# A nanobody against a TriTu family immunity protein

The starting design is a nanobody (VHH) of 113 residues with no well-defined predicted position on its target, a TriTu family immunity protein from Clostridium beijerinckii. All structures and binding outcomes here are computed predictions, not measurements.

Target sequence: MHNIFRNWIKEKRNELLKLGVIVEICDFSNEKYKESPDPAQRIYLDTDFYTASICVWESGQMDVQIINISTGEQILYDYKDNLGKDIDFNIILKPYIDKIVEYPKEYKKKF

Starting design: DVQLQASGGGSVQAGGSLRLSCVASQNVSDLASMGWYRQVPGSQRERVALIYDDTILYAGSVEGRFTISRDNAKNSIYLQMNNLKPEDSAVYYCRARKGGLYWGQGTQVTVSS

Co-folded model of the target and the binder:
């Protein structure tokens, strides 16, 4: 699961950059994560106003956190305990990417 | 743990130029990104320019007027600001990412008409 996510983000990086989204792919190659029974891939996505952290585990778990850079406010936290079998990260991650590219005139908690 | 020291702010007439500098406590080549943000009191802090690997991003409002650059030997980035406008007046912050986000202290830029 997490390797599929890593490959997807590497392929998607340039498209996200055109949207103003800067991607950092976390390197877990030599530390505690090598020996984890449930390995993970974490990335950070930064825009003008927001920073997001997205982590996907081999087990199919995912968490997403979005923070307003200016205020430190957590705008969103989502957790999924199982992403399922037919994974398409373009679909799964679209609401989060749409959220971080928004201007911060948002409607606060209506969603 | 990254420490950042920003400098080079000041006052200038519209159409003038300033150069901001930011020195990092670590090699700038080891950072995932470095760049400049700005904030006017009461407003959101906004990204002005960013270096990310071989990619440079500019805010649309500064493109063609501002140039970000990196000097790895001095662990520094710079923001050359040309053709300054009153709407560029703000506190400018240097930012670095290395897992977490790190900010320098601000440097004031004031552009008078």
């Amino acid at each position: 699961m997490h390797n599929i996510f890593r490959n997807w983000i590497k392929e998607k990086r340039n498209e996200l950059l055109k949207l103003g989204v800067i991607v950092e792919i976390c390197d877990f190659s030599n530390e505690k994560y090598k020996e984890s029974p449930d390995p993970a891939q974490r990335i950070y996505l930064d825009t003008d106003f927001y920073t997001a952290s997205i982590c996907v585990w081999e087990s199919g778990q995912m968490d997403v956190q979005i923070i307003n850079i200016s205020t430190g406010e957590q705008i969103l936290y989502d957790y999924k305990d199982n992403l399922g079998k037919d994974i398409d990260f373009n679909i799964i991650l679209k609401p989060y990417i749409d959220k971080i590219v928004e201007y911060p005139k948002e409607y606060k908690k209506k969603f | 743990d990254v420490q950042l020291q920003a400098s080079g702010g000041g006052s200038v007439q519209a159409g003038g130029s300033l150069r901001l500098s930011c020195v990092a406590s670590q090699n700038v080549s080891d950072l995932a990104s470095m760049g400049w943000y700005r904030q006017v009191p009461g407003s959101q802090r906004e990204r002005v320019a960013l270096i990310y690997d071989d990619t440079i991003l500019y805010a649309g409002s500064v493109e063609g007027r501002f140039t970000i650059s990196r000097d790895n030997a001095k662990n520094s980035i710079y923001l050359q600001m040309n053709n300054l406008k009153p709407e560029d007046s703000a506190v400018y912050y240097c930012r670095a990412r290395k897992g977490g986000l790190y900010w320098g202290q601000g440097t004031q830029v004031t552009v008078s008409s």

Numbering runs sequentially along each chain and follows no antibody scheme. Every swap is in the binder, and each variant is built on and compared with the running best, initially the starting design.

## CDR1 and the neighbouring loops

Does A32V/R97A tend to improve or spoil predicted binding to the target?

Result: It tends to spoil it. The swaps enlarge a CDR1 side chain and remove a positive charge from CDR3. Neither design has a reliable placement, so contacts cannot explain the difference.

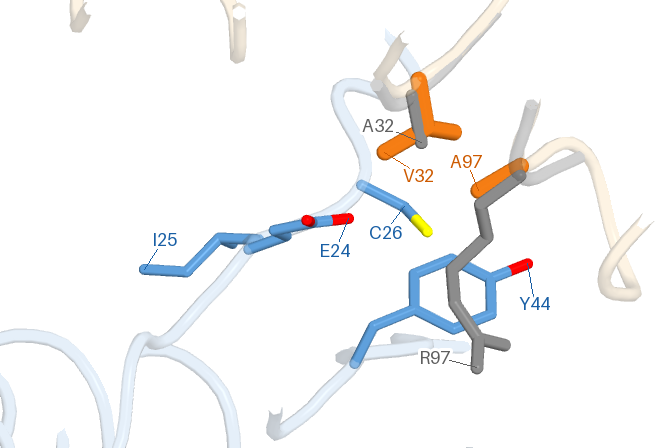
A32V/R97A near target Glu24, Ile25, Cys26 and Tyr44, with the old binder laid onto the new pose, old side chains gray, new ones orange and target residues blue. Here and below, any dashes link polar atoms that lie close in one sampled model; the text counts only contacts that most of the models share.

Would the A32V/M34I variant be expected to bind less well than the running best?

Result: No, it is expected to bind better, and it becomes the running best. The binder now takes up a definite position, with Val32 against target Glu24. Binder Ile34 makes no consistent contact, though it might support the shape of CDR1. Neither swap can be credited alone.

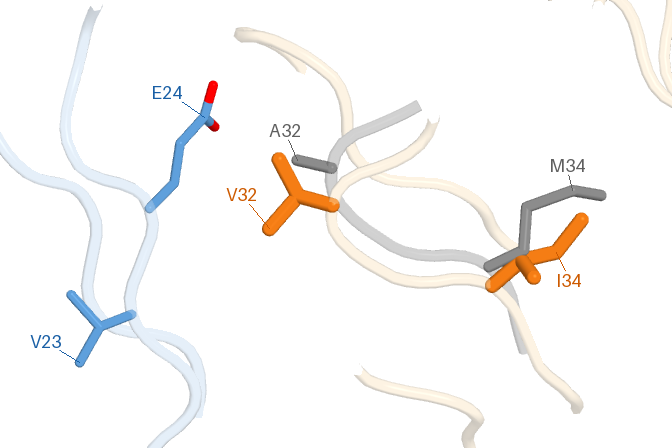
A32V/M34I beside target Val23 and Glu24.

Does T55Q/R97A reduce the binder's modelled hold on the target?

Result: Yes, the modelled hold is reduced. Binder Thr55 only grazes target Leu17, but Arg97 lies against target Glu24 and Tyr44, forms a salt bridge with Asp46 and hydrogen bonds to Thr51. The variant has no settled position. Losing arginine's reach and charge is the likelier cause, although the swaps are not separated.

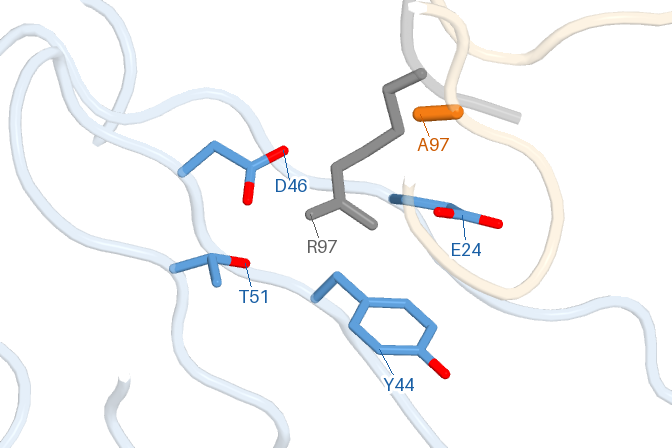
R97A with target Glu24, Tyr44, Asp46 and Thr51.

Is V32I predicted to improve binding or to spoil it?

Result: It is predicted to spoil it. Binder Val32 rests on target Glu24, whereas the isoleucine variant cannot be placed reliably. Isoleucine adds just one carbon, which suggests there is little spare room here.

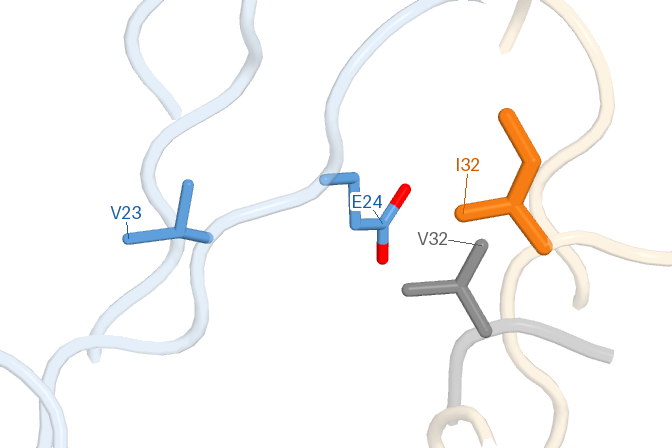
V32I beside target Val23 and Glu24.

Would V32H/G99T bind less well than the running best in the prediction?

Result: Yes, it is predicted to bind far less well. Both binder positions meet target Glu24, Val32 by packing and Gly99 through a backbone hydrogen bond. With the swaps, the binder's placement becomes uncertain. Either larger side chain could crowd the site, and threonine may also restrict a backbone shape that glycine allows.

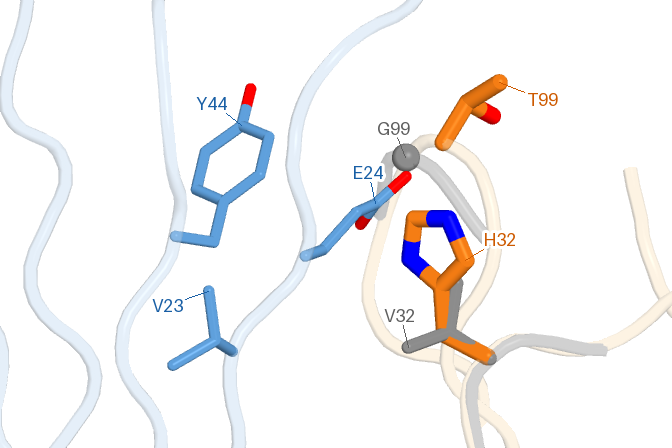
V32H/G99T laid onto the earlier design's pose, with target Val23, Glu24 and Tyr44.

## CDR2 and CDR3

Does L50Y/Y52H weaken the computed hold on the target?

Result: Yes, the computed hold weakens. Binder Leu50 sits against target Ile22, while Tyr52 covers target Leu17 and Ile22 and hydrogen bonds to Arg13 and the Val23 backbone. No dependable arrangement remains in the variant. Tyrosine may be too bulky at position 50, or histidine too short at 52.

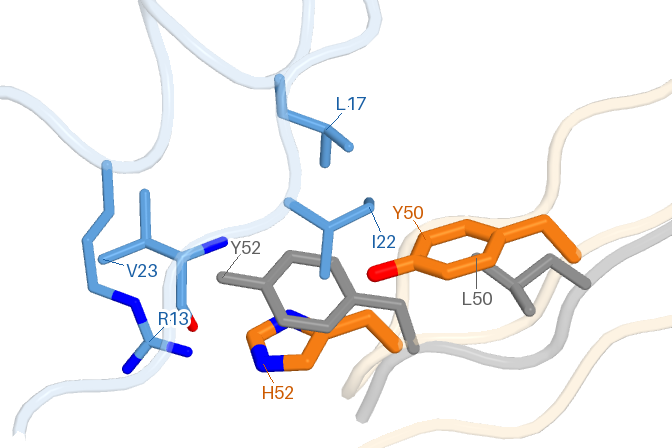
L50Y/Y52H laid onto the earlier design's pose, with target Arg13, Leu17, Ile22 and Val23.

Does T55V/R97N tend to help or harm predicted binding?

Result: It harms it greatly. The binder again loses its defined position. Valine replaces a threonine that only brushes target Leu17, while asparagine, short and neutral, cannot reproduce the salt bridge from binder Arg97 to target Asp46. This again points to the arginine without isolating it.

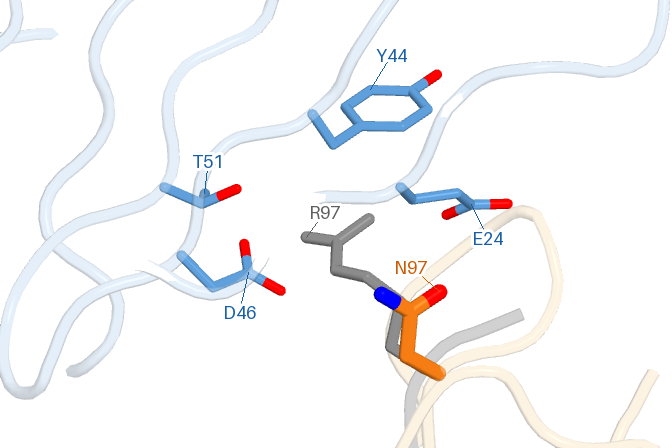
R97N laid onto the earlier design's pose, with target Glu24, Tyr44, Asp46 and Thr51.

Would the L57G variant be predicted to bind less well than the running best?

Result: Yes, less well. Binder Leu57 lies across target Leu17 and Ile22, and without its side chain the binder has no clear placement. Covering this hydrophobic patch probably helps anchor CDR2.

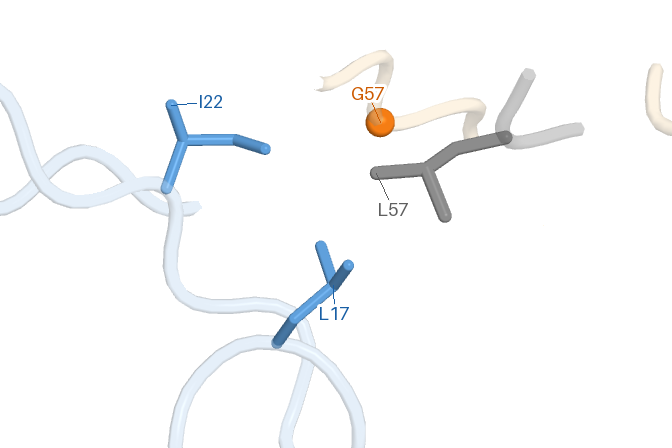
L57G beside target Leu17 and Ile22.

Does R95I reduce how well the binder is expected to hold on?

Result: No, the expected hold becomes firmer, and the swap is carried forward. Binder Arg95 forms a salt bridge with target Asp46, whereas Ile95 has no lasting target contact. However, the binder's framework residues Tyr37 and Arg47 gain hydrogen bonds to the backbone of target Thr47, and Arg47 also packs against that residue. Since binder Arg97 already pairs with target Asp46, a second arginine may be worth less than a closer framework fit.

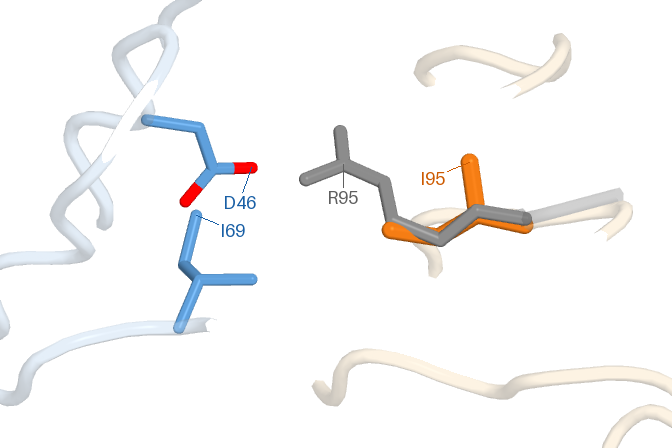
R95I with target Asp46 and Ile69.

Does T55D improve or spoil modelled binding?

Result: It seems to do neither, and the running best stays as it is. Binder Thr55 by now packs against target Leu17, and aspartate does the same, so the position appears to tolerate a negative charge.

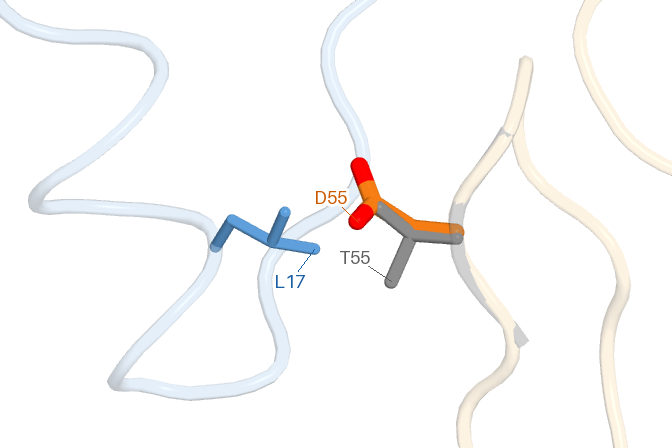
T55D beside target Leu17.

## The edges of the loop contacts

Would S33A/I56L be expected to bind less well than the running best?

Result: No, it is expected to bind better, and both swaps are kept. Binder residue 33 only skims target Ile22 as either serine or alanine, and residue 56 has no steady partner in either form. The contacts do not explain the gain.

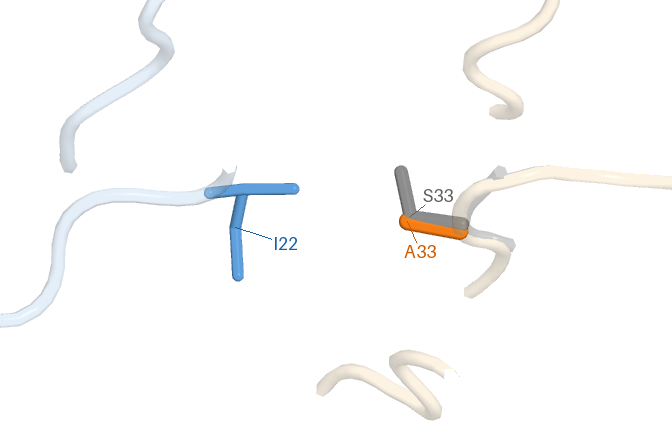
S33A beside target Ile22.

Does D53G/T55D/K98H/L101I loosen the predicted hold on the target?

Result: No, the predicted hold becomes firmer, and all four swaps join the running best. Binder residue 53 gives up its salt bridge with target Arg13, residue 55 stays against target Leu17, and residue 98 still just brushes target Glu24. Where binder Leu101 packs against target Thr51 and Ile69, Ile101 only grazes Asp46 and Ile69. Binder Gln44 also loses its contacts with target Phe49 and Ser70.

These losses do not account for an improvement. Glycine might ease the CDR2 turn, but no single swap can take the credit.

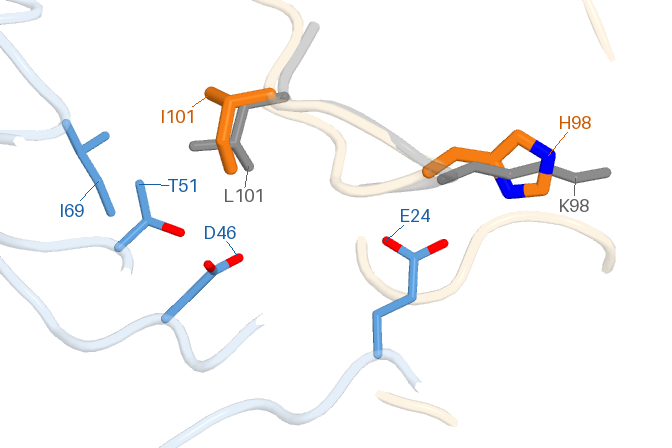
K98H/L101I with target Glu24, Asp46, Thr51 and Ile69.

## Around target Ile22 and Glu24

Does Y52F tend to improve or spoil computed binding?

Result: It spoils it badly. Binder Tyr52 packs against target Arg13, Leu17 and Ile22 and hydrogen bonds to Arg13 and the Val23 backbone. Phenylalanine lacks only the hydroxyl, yet the variant finds no reliable position. The hydroxyl's hydrogen bonding therefore seems central to seating the binder.

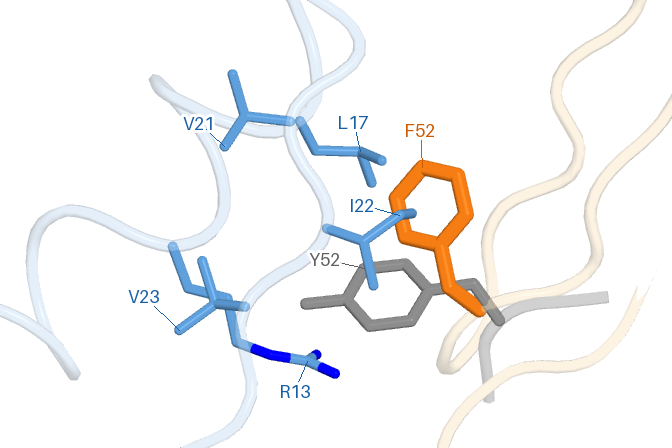
Y52F laid onto the earlier design's pose, with target Arg13, Leu17, Ile22 and Val23.

Would L50D/D55N/L57I/H98N be predicted to bind less well than the running best?

Result: Yes, far less well. All four positions keep their target partners: 50 with Ile22, 55 with Leu17, 57 with both, and 98 lightly with Glu24. Binder Ala33 gains packing against target Ile22, but binder Arg47 loses its hydrogen bonds to the backbone of target Asp46 and Thr47, along with its packing against Thr47. Those losses may matter, as may placing a charged aspartate against hydrophobic Ile22, though no swap is isolated.

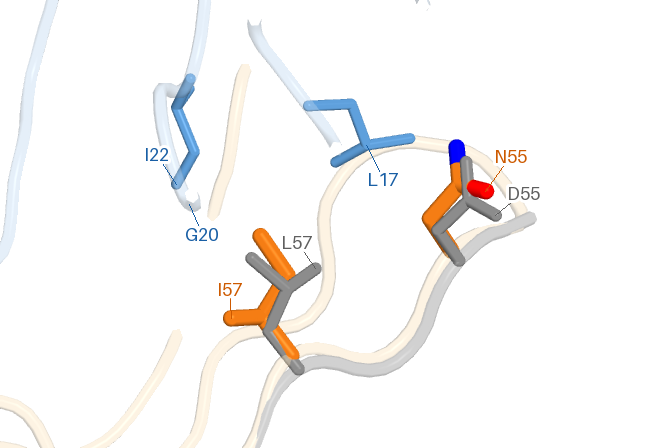
D55N/L57I with target Leu17, Gly20 and Ile22.

Does L50F/G99L reduce the binder's modelled hold?

Result: Yes, the modelled hold is sharply reduced. Binder Leu50 meets target Ile22, and the Gly99 backbone bonds to target Glu24, but the variant has no trustworthy placement. Extra bulk at either site could be responsible.

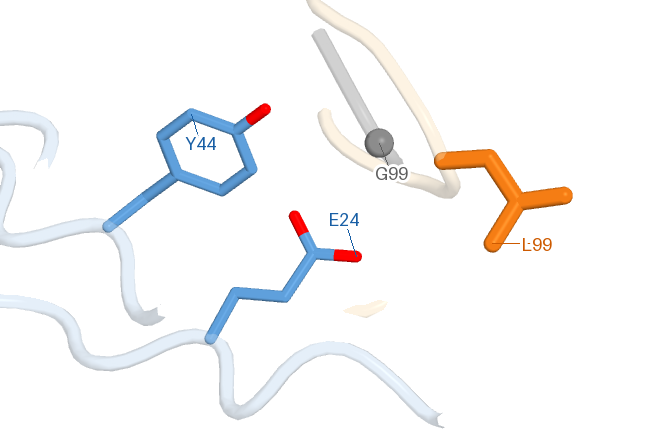
G99L laid onto the earlier design's pose, with target Glu24 and Tyr44.

Is G99Y expected to improve or spoil binding?

Result: It is expected to spoil it severely. Binder Tyr99 keeps the backbone hydrogen bond to target Glu24 and adds packing against Cys26. The binder shifts, however, and its Tyr37 and Glu46 lose hydrogen bonds to the target's Asp48 backbone and Tyr107, respectively. Making room for the ring appears to cost framework contacts elsewhere.

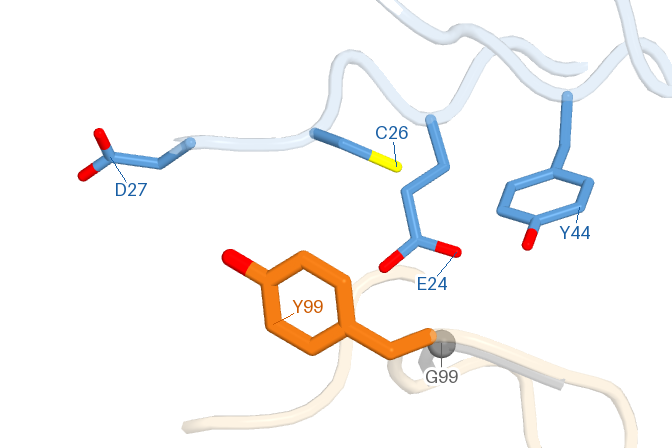
G99Y with target Glu24, Cys26, Asp27 and Tyr44.

## The whole interface

The best design overall carries A32V/S33A/M34I/D53G/T55D/I56L/R95I/K98H/L101I. It is predicted to bind far better than the starting design, with a confidently modelled interface.

Final design: DVQLQASGGGSVQAGGSLRLSCVASQNVSDLVAIGWYRQVPGSQRERVALIYGDDLLYAGSVEGRFTISRDNAKNSIYLQMNNLKPEDSAVYYCIARHGGIYWGQGTQVTVSS

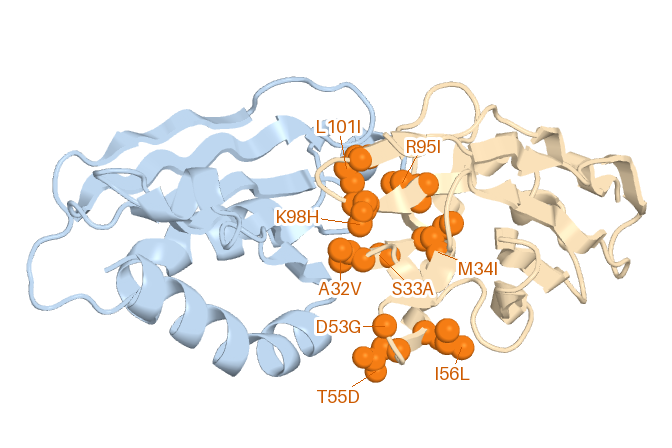
The final complex, with the target pale blue, the binder pale orange and side chains that differ from the start as orange spheres.

The predictions favor a binder that covers target Leu17 and Ile22 with leucines at positions 50 and 57, alongside a Tyr52 that supplies both a ring and a hydrogen-bonding hydroxyl. Facing the acidic target residues Glu24 and Asp46, they favor a long, positive Arg97, with compact Val32 and Gly99 beside Glu24.

The framework carries much of the remaining interface. Binder Tyr37 and Arg47 engage target Thr47 and Asp48, Gln44 and Arg45 hydrogen bond to target Asn68 and Ser70, Glu46 meets target Phe49 and Tyr107, and Trp103 rests on target Ile69. Isoleucine is preferred to arginine at binder position 95, apparently because it helps this face fit, while position 55 accepts threonine or aspartate.

The predictions argue against enlarging binder residues 32 or 99, removing the Tyr52 hydroxyl or stripping away the Leu57 side chain. Less directly, since those swaps come with others, they also discourage replacing Arg97 or putting an acidic or aromatic side chain at position 50.